The target is the biofilm growth-associated repressor from Rhodobacterales. Its binding site in this series was a mostly helical, polar surface rich in arginine and lysine.

Target sequence: MAKNAENAAAYLKTLAHSGRLMILCHIGSGEKSVSELEEILDLRQAAVSQMLARLREEGLVSTRREGKTIYYSLADDNTSQVISLLYALFCGPQPE

Starting antibody Fv: VH: QITLKESGPTLVKPTQTLTLTCTFSGFSLSTSDRPVSWIRQPPGKALEWLALIISENHKSNNPSLKSRLTVTKDTSKNQVVLTMTNMDPVDTATYYCARSNAGGAFEYWGQGTLVTVSS VL: DIQMTQSPSSLSTSVGDRVTITCRASQGVEDDLAWYQQKPGKAPKLLIYEADTLQSGVASRFSGSGSGTDFTFTISSLQPEDVATYFCQQSDWGIYTFGQGTKLEIK

The two are predicted to dock like this:
Amino acid sequence: MAKNAENAAAYLKTLAHSGRLMILCHIGSGEKSVSELEEILDLRQAAVSQMLARLREEGLVSTRREGKTIYYSLADDNTSQVISLLYALFCGPQPE
Amino acid sequence: QITLKESGPTLVKPTQTLTLTCTFSGFSLSTSDRPVSWIRQPPGKALEWLALIISENHKSNNPSLKSRLTVTKDTSKNQVVLTMTNMDPVDTATYYCARSNAGGAFEYWGQGTLVTVSS
Amino acid sequence: DIQMTQSPSSLSTSVGDRVTITCRASQGVEDDLAWYQQKPGKAPKLLIYEADTLQSGVASRFSGSGSGTDFTFTISSLQPEDVATYFCQQSDWGIYTFGQGTKLEIK
């Protein structure tokens, strides 16, 4: 139980950043490249890349290479469920 | 053990172009998405970030210097290269290459190379 | 463009004293702030990242706190080897900005 609580706390600390949460919400609806996330979030490439590196180190995102472009998606169904819950709690009416 | 080493000229004349190379050991540039940056420090002054590169499609320059800077990555040689045009005496500084951790902090630094710009 | 302002610019204190250095960002940077130690002729050494996370291999007397715009770096009990210049650095905007530094000496 204590080990599981430590793992959950580390996971939540990774989510405790508004930019990283926005990235996770956007890739939850489908994979995105760094360039797509720059445009969506109106952030510099370096900032988006840094946030993606942090998320990948914690195992929250997966990558797929297509040519010279890397696409990011949520790592697993558990991450997708957590992001859906957070959206439900903090972002008003739920999508169907 | 990860190490970084800067190499290039130590004396440059005004208006010349500076080219610096950062060579990595213990770490492969071809398999990593960690940003590599160039940072300089004029004698007795604050550090100034110059540029970073993750890949040829993912790089960024300091806006105050943007047209003067080019950063490239040669994964076959495990090197990152900085080119800075139109050097001026105010550009005299120690130049470092550094690699960021995932949190945006520079955890690995080269020992630096002093570049003096004078006639 | 985010400016980082450190206070004080220099500090002289005694071995065993608690040292506090502050860093203020001109815009919010959440927790994307790092602290470095630099000794003369050497490259900076990372001490703290993400505002309060101690870098591996760094002594526990070093700590950081804060979020947004106001950040604090603390040495709980100053040691002789801590004589150096200390810098903060932000990374939240994709442009990395450093504070001007705080020179720490032992009187």

Numbering runs sequentially along each chain rather than by an antibody scheme. Each round mutated the parent, meaning the best design so far. All structures and outcomes here are a model's predictions, plausible but never checked by experiment.

## Round 1: heavy-chain 104

Heavy-chain Gly104→Pro replaced a CDR-H3 glycine that only grazed target Gln50. Frankly, the mutant looked like a step backward in the prediction. It could not be placed reliably on the target, so the reason is a guess: proline may have restricted a backbone that needed glycine's freedom.

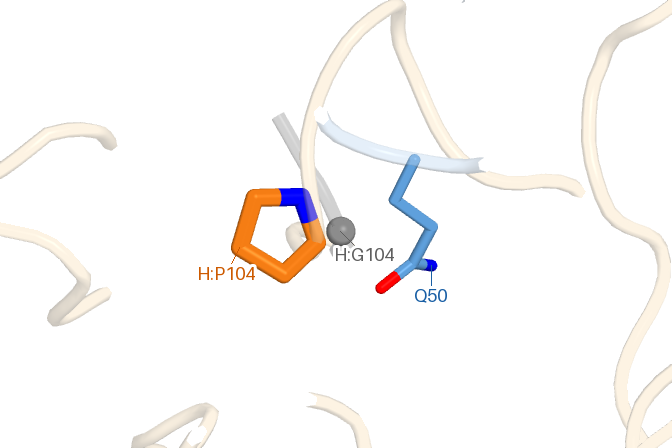
Heavy-chain Gly104→Pro is shown by target Gln50, with the old residue gray, the new one orange and the target blue. The close-ups each come from a single predicted structure, whose polar contacts are dashed; only those that persist from model to model count as bonds in the text.

## Round 2: heavy-chain 101, light-chain 50

Heavy-chain Asn101→Arg + light-chain Glu50→Val changed a residue with a backbone hydrogen bond to target Gln50 and another with a salt bridge to target Arg54. The result to note was weaker predicted affinity. No dependable binding geometry emerged. Adding a base and removing an acid plausibly suited this positive surface poorly, though the two effects were not separated.

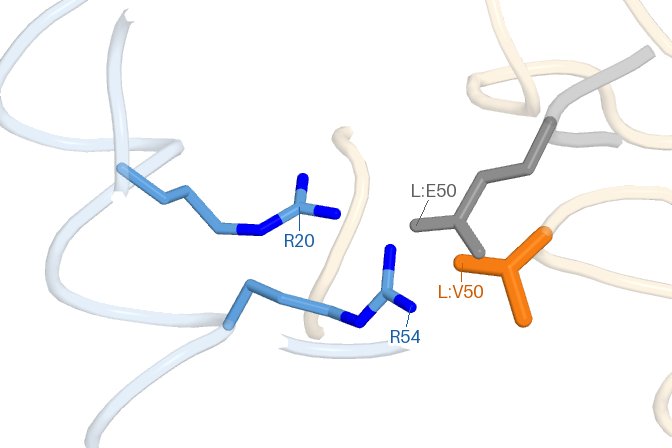
Light-chain Glu50→Val is shown with target Arg20 and Arg54.

## Round 3: light-chain 93

Light-chain Trp93→Asp replaced a bulky CDR-L3 ring that merely brushed target Arg44 and Ala47. Following this mutation, the modelled complex was far more stable, and the variant became the parent.

The aspartate made a backbone hydrogen bond to target Arg44. Heavy-chain Gly103 gained one to target Gln50, while heavy-chain Ile54 lost its contact with target Ser49. A small acid probably suited the neighbouring arginine better than an underused ring did.

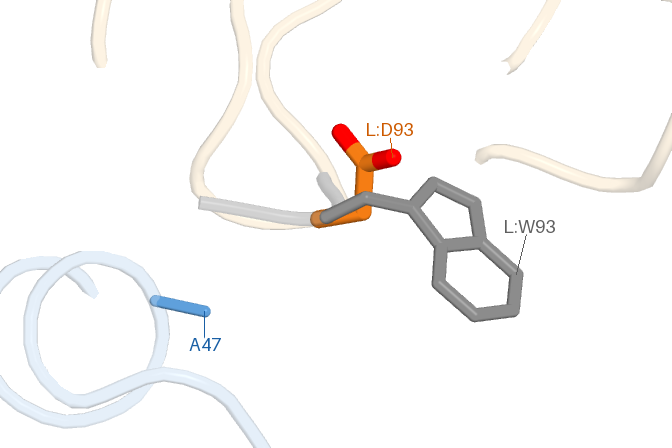
Light-chain Trp93→Asp is shown beside target Ala47.

## Round 4: heavy-chain 103, light-chain 95

Heavy-chain Gly103→Ala + light-chain Ile95→Leu altered the glycine bonded to target Gln50 and an isoleucine resting against target Arg44. If the binder took on both, the model suggested, its engagement would be enhanced. The pair was carried forward.

Both contacts persisted, and light-chain Ser91 gained a hydrogen bond to target Gln50. Alanine may have steadied its loop, or leucine may have fitted the arginine better.

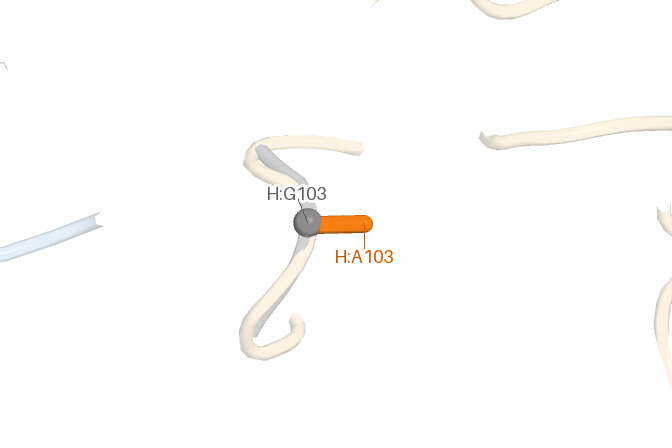
Heavy-chain Gly103→Ala is shown, with no target residue near enough to draw.

## Round 5: heavy-chain 34, light-chain 32

Heavy-chain Arg34→Lys + light-chain Asp32→Ser changed the salt-bridge partner of target Glu57 and a hydrogen-bond partner of target His17. In silico, affinity declined relative to the parent. The lysine found no lasting contact, and the serine hardly reached the histidine. Both replacements were shorter, so lost reach was a likely cause.

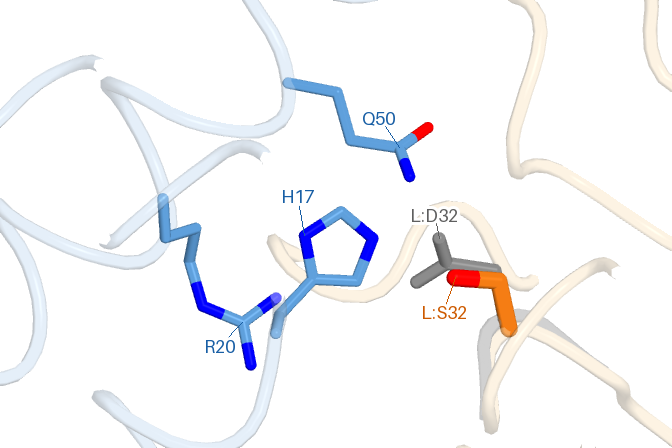
Light-chain Asp32→Ser is shown with target His17, Arg20 and Gln50.

## Round 6: heavy-chain 57

Heavy-chain Asn57→Glu changed a CDR-H2 residue in faint contact with target Gln45 and Lys68. With it, the binder was predicted to grip about the same, and the parent stayed. The glutamate lay against target Lys68 without forming a salt bridge, and heavy-chain His58 met target Val34. These contacts apparently added little.

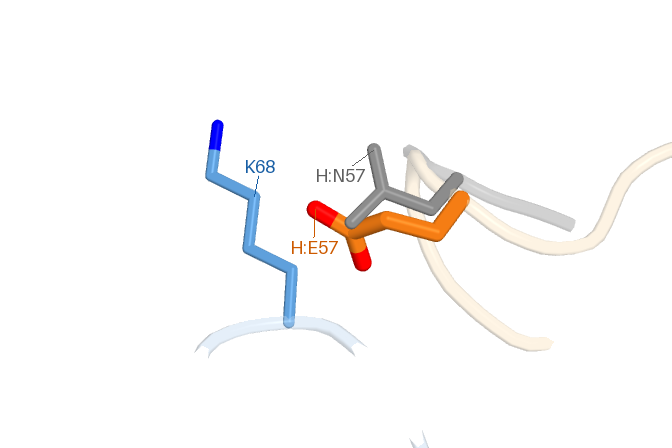
Heavy-chain Asn57→Glu is shown beside target Lys68.

## Round 7: heavy-chain 102

Heavy-chain Ala102→Ile enlarged a CDR-H3 side chain nestled against target Ala53, Arg54 and Glu57. Honestly, the modelled mutant looked like a large step backward.

Isoleucine still touched the latter two and made a backbone hydrogen bond to target Gln50, but light-chain Ser91 lost its bonds to that glutamine. The branched side chain probably needed more room than the helix allowed, disturbing the neighbouring loop.

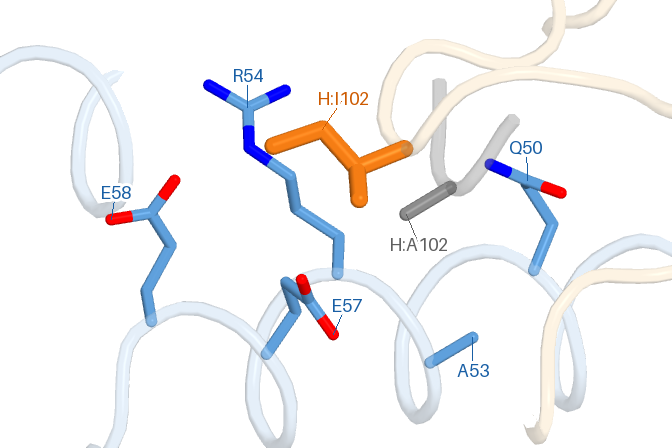
Heavy-chain Ala102→Ile is shown with target Gln50, Ala53, Arg54 and Glu57.

## Round 8: heavy-chain 103, light-chain 92

Heavy-chain Ala103→Thr + light-chain Asp92→Asn changed an alanine with a backbone hydrogen bond to target Gln50 and an aspartate that skimmed target His17 and Ala47. Of note, predicted affinity improved, and this variant became the parent.

Both positions kept their contacts, while light-chain Ser91 lost a hydrogen bond to target Gln50 but retained its backbone bond. The contacts did not explain the gain, and neither mutation could be credited alone.

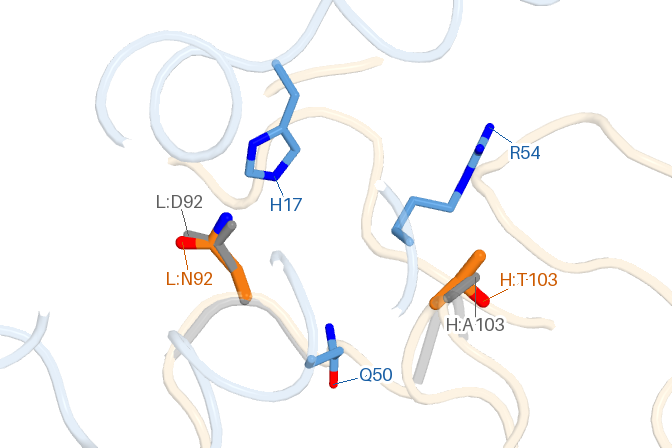
Heavy-chain Ala103→Thr + light-chain Asp92→Asn are shown with target His17, Gln50 and Arg54.

## Round 9: heavy-chain 60, light-chain 93

Heavy-chain Ser60→Thr + light-chain Asp93→Leu replaced a serine lightly touching target Ala46 and the aspartate bonded to target Arg44. Following these mutations, the computed complex was less stable. Threonine settled against the alanine, but leucine lost the backbone bond and made only glancing contacts. That loss, along with the missing negative charge, probably outweighed the added packing.

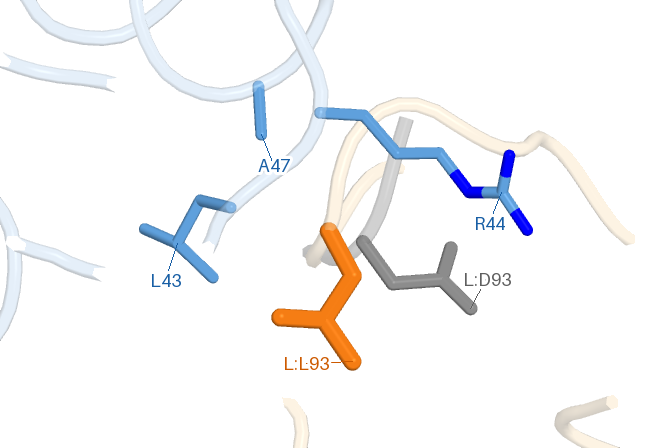
Light-chain Asp93→Leu is shown with target Leu43, Arg44 and Ala47.

## Round 10: light-chain 95 and 96

Light-chain Leu95→Tyr + Tyr96→Arg changed the leucine lying against target Arg44 and a tyrosine hydrogen-bonded to target Gln50. If the binder adopted both, engagement was expected to be preserved, so the parent was retained.

The new tyrosine kept the packing and added a hydrogen bond to target Arg44, while the new arginine took over the bond to target Gln50. Each replacement seemingly did its predecessor's job.

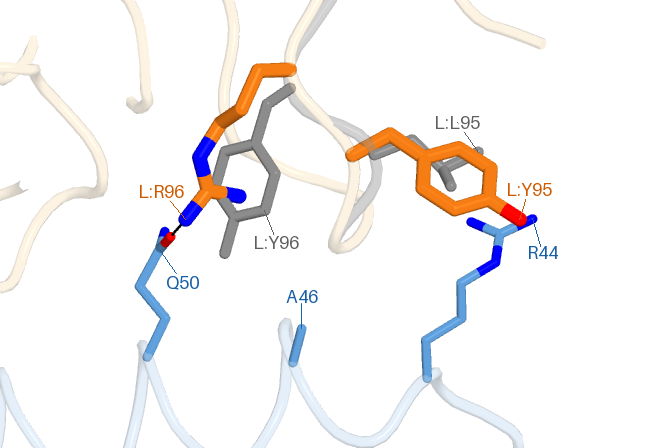
Light-chain Leu95→Tyr + Tyr96→Arg are shown with target Arg44, Ala46 and Gln50.

## Round 11: heavy-chain 58

Heavy-chain His58→Ser removed a CDR-H2 ring that leaned on target Gln45. In silico, affinity was on par with the parent, which remained in place. Serine hydrogen-bonded to the same glutamine, a polar contact that probably compensated for the lost packing.

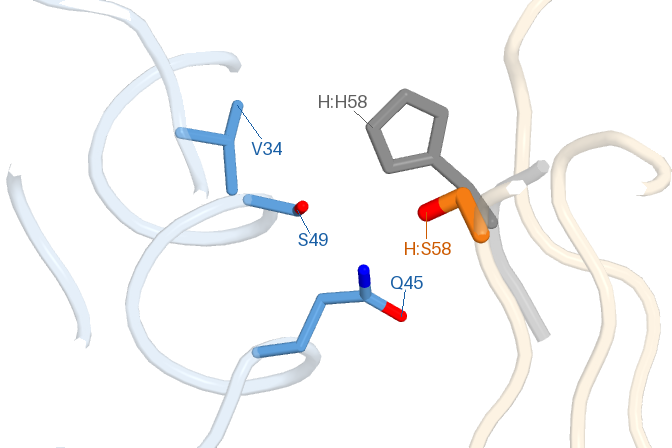
Heavy-chain His58→Ser is shown with target Val34, Gln45 and Ser49.

## Round 12: light-chain 32 and 95

Light-chain Asp32→Glu + Leu95→Ile lengthened the CDR-L1 acid bonded to target His17 and restored isoleucine beside target Arg44. With these, the binder's predicted grip was far worse.

Glutamate traded the hydrogen bond for packing against target His17 and a salt bridge to target Arg20. Light-chain Asn92 bonded to the histidine instead, and isoleucine kept its contact. These contacts did not readily explain so large a drop; the longer acid may have fitted poorly, and losing leucine may have contributed.

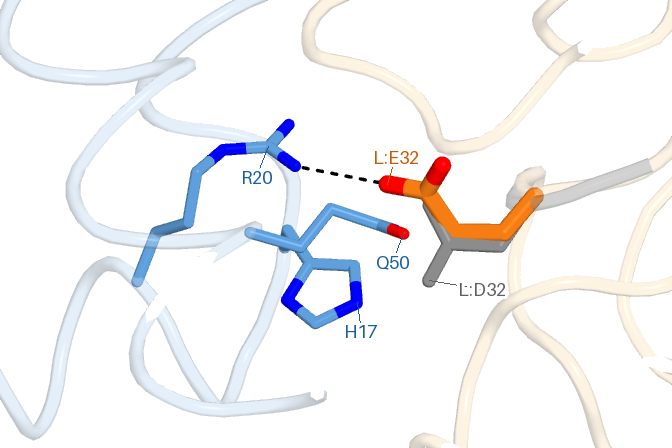
Light-chain Asp32→Glu is shown with target His17, Arg20 and Gln50.

## Round 13: heavy-chain 103, light-chain 52

Heavy-chain Thr103→Glu + light-chain Asp52→Lys replaced the threonine bonded to target Gln50 and a CDR-L2 acid paired with target Lys13. Put plainly, the mutant looked like a major setback in the model.

Glutamate formed a salt bridge with target Arg54 but sat close to target Glu57, and the new lysine held no steady contact. Like-charge repulsion at either site, together with the lost bonds, probably overwhelmed the new bridge.

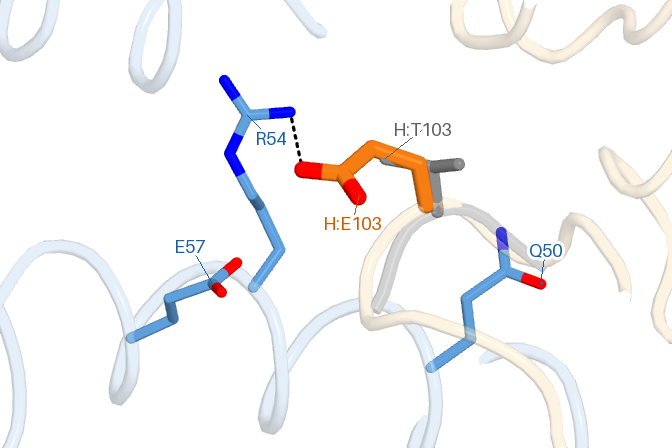
Heavy-chain Thr103→Glu is shown with target Gln50, Arg54 and Glu57.

## Round 14: heavy-chain 33

Heavy-chain Asp33→Lys reversed the charge of a CDR-H1 residue salt-bridged to target Arg56. The point to note was that computed affinity weakened. The lysine now placed a positive charge near that arginine. Because the mutation came alone, it gave fairly direct support for a charge preference here.

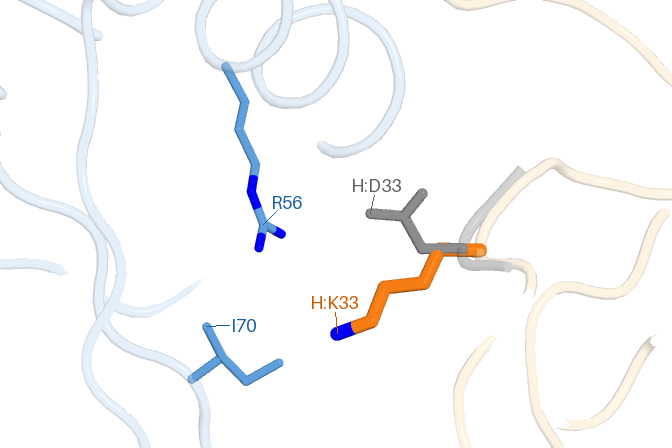
Heavy-chain Asp33→Lys is shown with target Arg56 and Ile70.

## Round 15: heavy-chain 34, light-chain 91

Heavy-chain Arg34→Tyr + light-chain Ser91→Ile changed the arginine paired with target Glu57 and a serine with a backbone hydrogen bond to target Gln50. Afterward, the modelled complex was far less stable.

Both interactions vanished. Light-chain Tyr96 also lost its bond to target Gln50, and heavy-chain Ala102 lost contact with target Arg54. The missing salt bridge and crowding near the glutamine were both plausible causes.

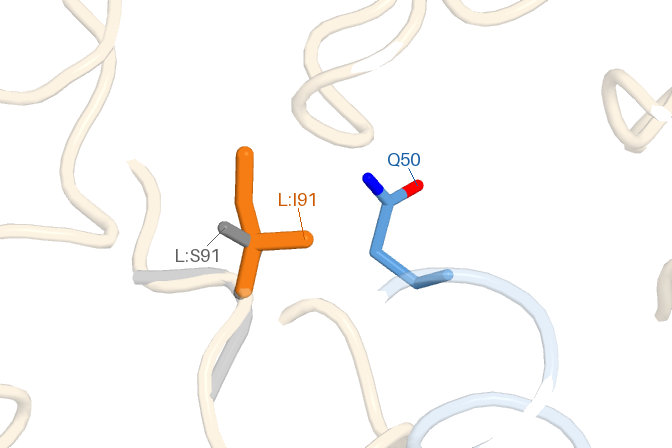
Light-chain Ser91→Ile is shown beside target Gln50.

## Round 16: heavy-chain 59, light-chain 93

Heavy-chain Lys59→Tyr + light-chain Asp93→Tyr replaced residues with backbone hydrogen bonds to target Gln45 and Arg44, respectively. If the binder took on both, its engagement was predicted to be severely impaired.

The heavy-chain tyrosine kept its bond. The light-chain tyrosine left the arginine, bonded to target Ser18 and the Gly19 backbone, and lodged among target Met22, Leu43, Ala47 and Met51. Meanwhile, heavy-chain Thr103 lost its bond to target Gln50. Accommodating the ring may have shifted the binder away from more valuable contacts.

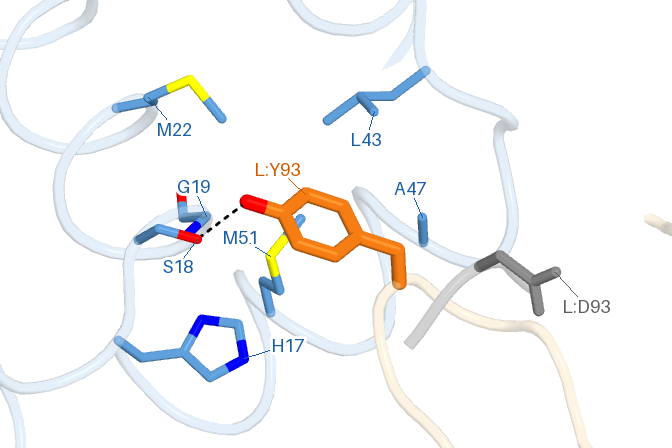
Light-chain Asp93→Tyr is shown with target Ser18, Gly19, Met22, Leu43, Ala47 and Met51.

## Round 17: heavy-chain 102 and 104

Heavy-chain Ala102→Tyr + Gly104→Tyr replaced the alanine against target Ala53 and Arg54 and the glycine just within reach of target Gln50. In silico, affinity fell far below the parent's.

The first ring contacted target Ala53 and Glu57, and the second target Gln50. However, heavy-chain Thr103 lost its bond to that glutamine, and heavy-chain His58 parted from target Gln45. Extra bulk probably kept CDR-H3 from seating closely.

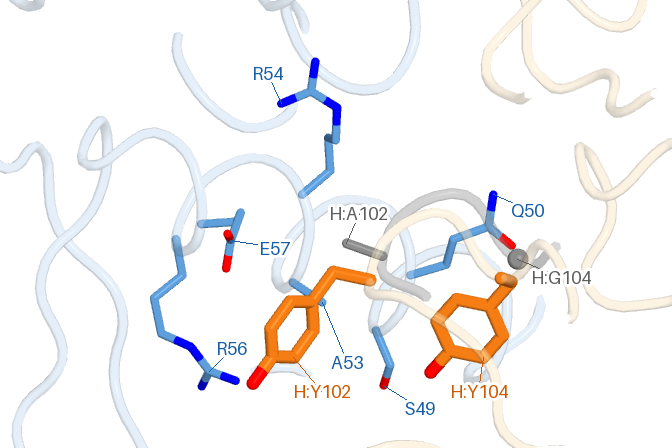
Heavy-chain Ala102→Tyr + Gly104→Tyr are shown with target Gln50, Ala53, Arg54 and Glu57.

## Round 18: light-chain 52 and 95

Light-chain Asp52→Tyr + Leu95→Asp changed the acid paired with target Lys13 and the leucine against target Arg44. With both, the binder was predicted to grip worse.

Tyrosine only rested on the lysine, while the new aspartate formed a salt bridge with target Arg44. That arginine gained hydrogen bonds to heavy-chain Ser60 and Asn61 and light-chain Gly94, but lost its bond to light-chain Asp93. The new polar contacts apparently did not repay the interactions given up.

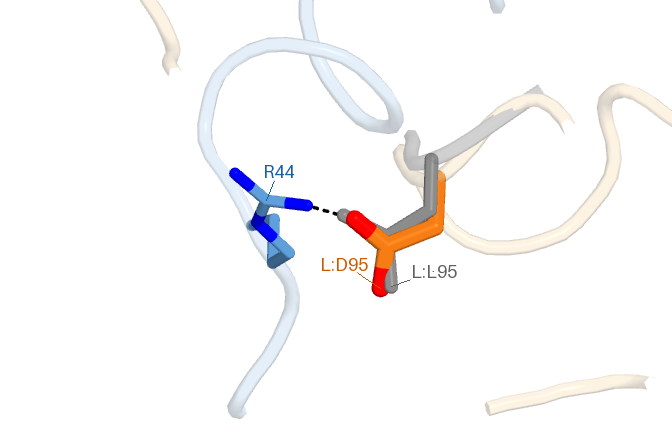
Light-chain Leu95→Asp is shown beside target Arg44.

## The best design

The round 8 variant ranked highest, with predicted binding far better than the start's. It differed from the start by heavy-chain Gly103→Thr and light-chain Asp92→Asn + Trp93→Asp + Ile95→Leu, and its interface was modelled with confidence.

Final sequence: VH: QITLKESGPTLVKPTQTLTLTCTFSGFSLSTSDRPVSWIRQPPGKALEWLALIISENHKSNNPSLKSRLTVTKDTSKNQVVLTMTNMDPVDTATYYCARSNATGAFEYWGQGTLVTVSS VL: DIQMTQSPSSLSTSVGDRVTITCRASQGVEDDLAWYQQKPGKAPKLLIYEADTLQSGVASRFSGSGSGTDFTFTISSLQPEDVATYFCQQSNDGLYTFGQGTKLEIK

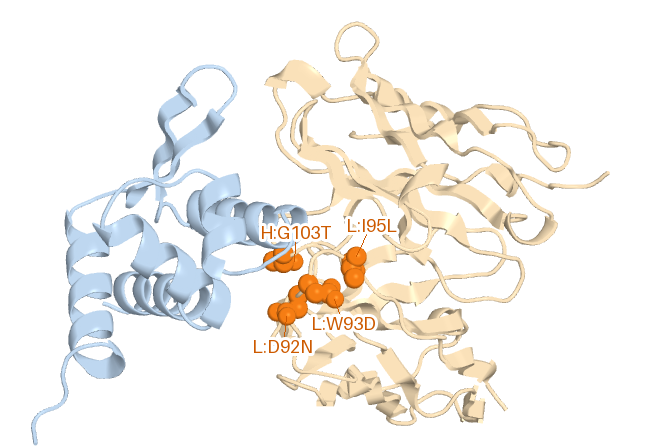
The final complex is shown with the target pale blue, the binder pale orange and the side chains that differ from the start as orange spheres.

## What this target wants

The predictions favored matched charges: heavy-chain Asp33 and Arg34 opposite target Arg56 and Glu57, and light-chain Glu50 and Asp52 opposite target Arg54 and Lys13. Light-chain Glu30 and Asp32 held the region around target His17. The clearest single gain came from a small acid at light-chain 93, beside target Arg44.

Target Gln50 gathered hydrogen bonds from heavy-chain Thr103 and light-chain Ser91 and Tyr96. Around it, the model favored small residues at heavy-chain 102 and 104 and probably light-chain 91. There was more latitude at heavy-chain 57 and 58, and at light-chain 95 and 96 when packing against target Arg44 and bonding to target Gln50 survived.

The predictions argued against bulk at heavy-chain 102, proline at heavy-chain 104, large hydrophobic side chains at light-chain 93, and breaking established salt bridges. Even conservative swaps at heavy-chain 34 and light-chain 32 looked risky, although that evidence came from paired mutations. Extra contacts were not enough when they displaced the existing polar network.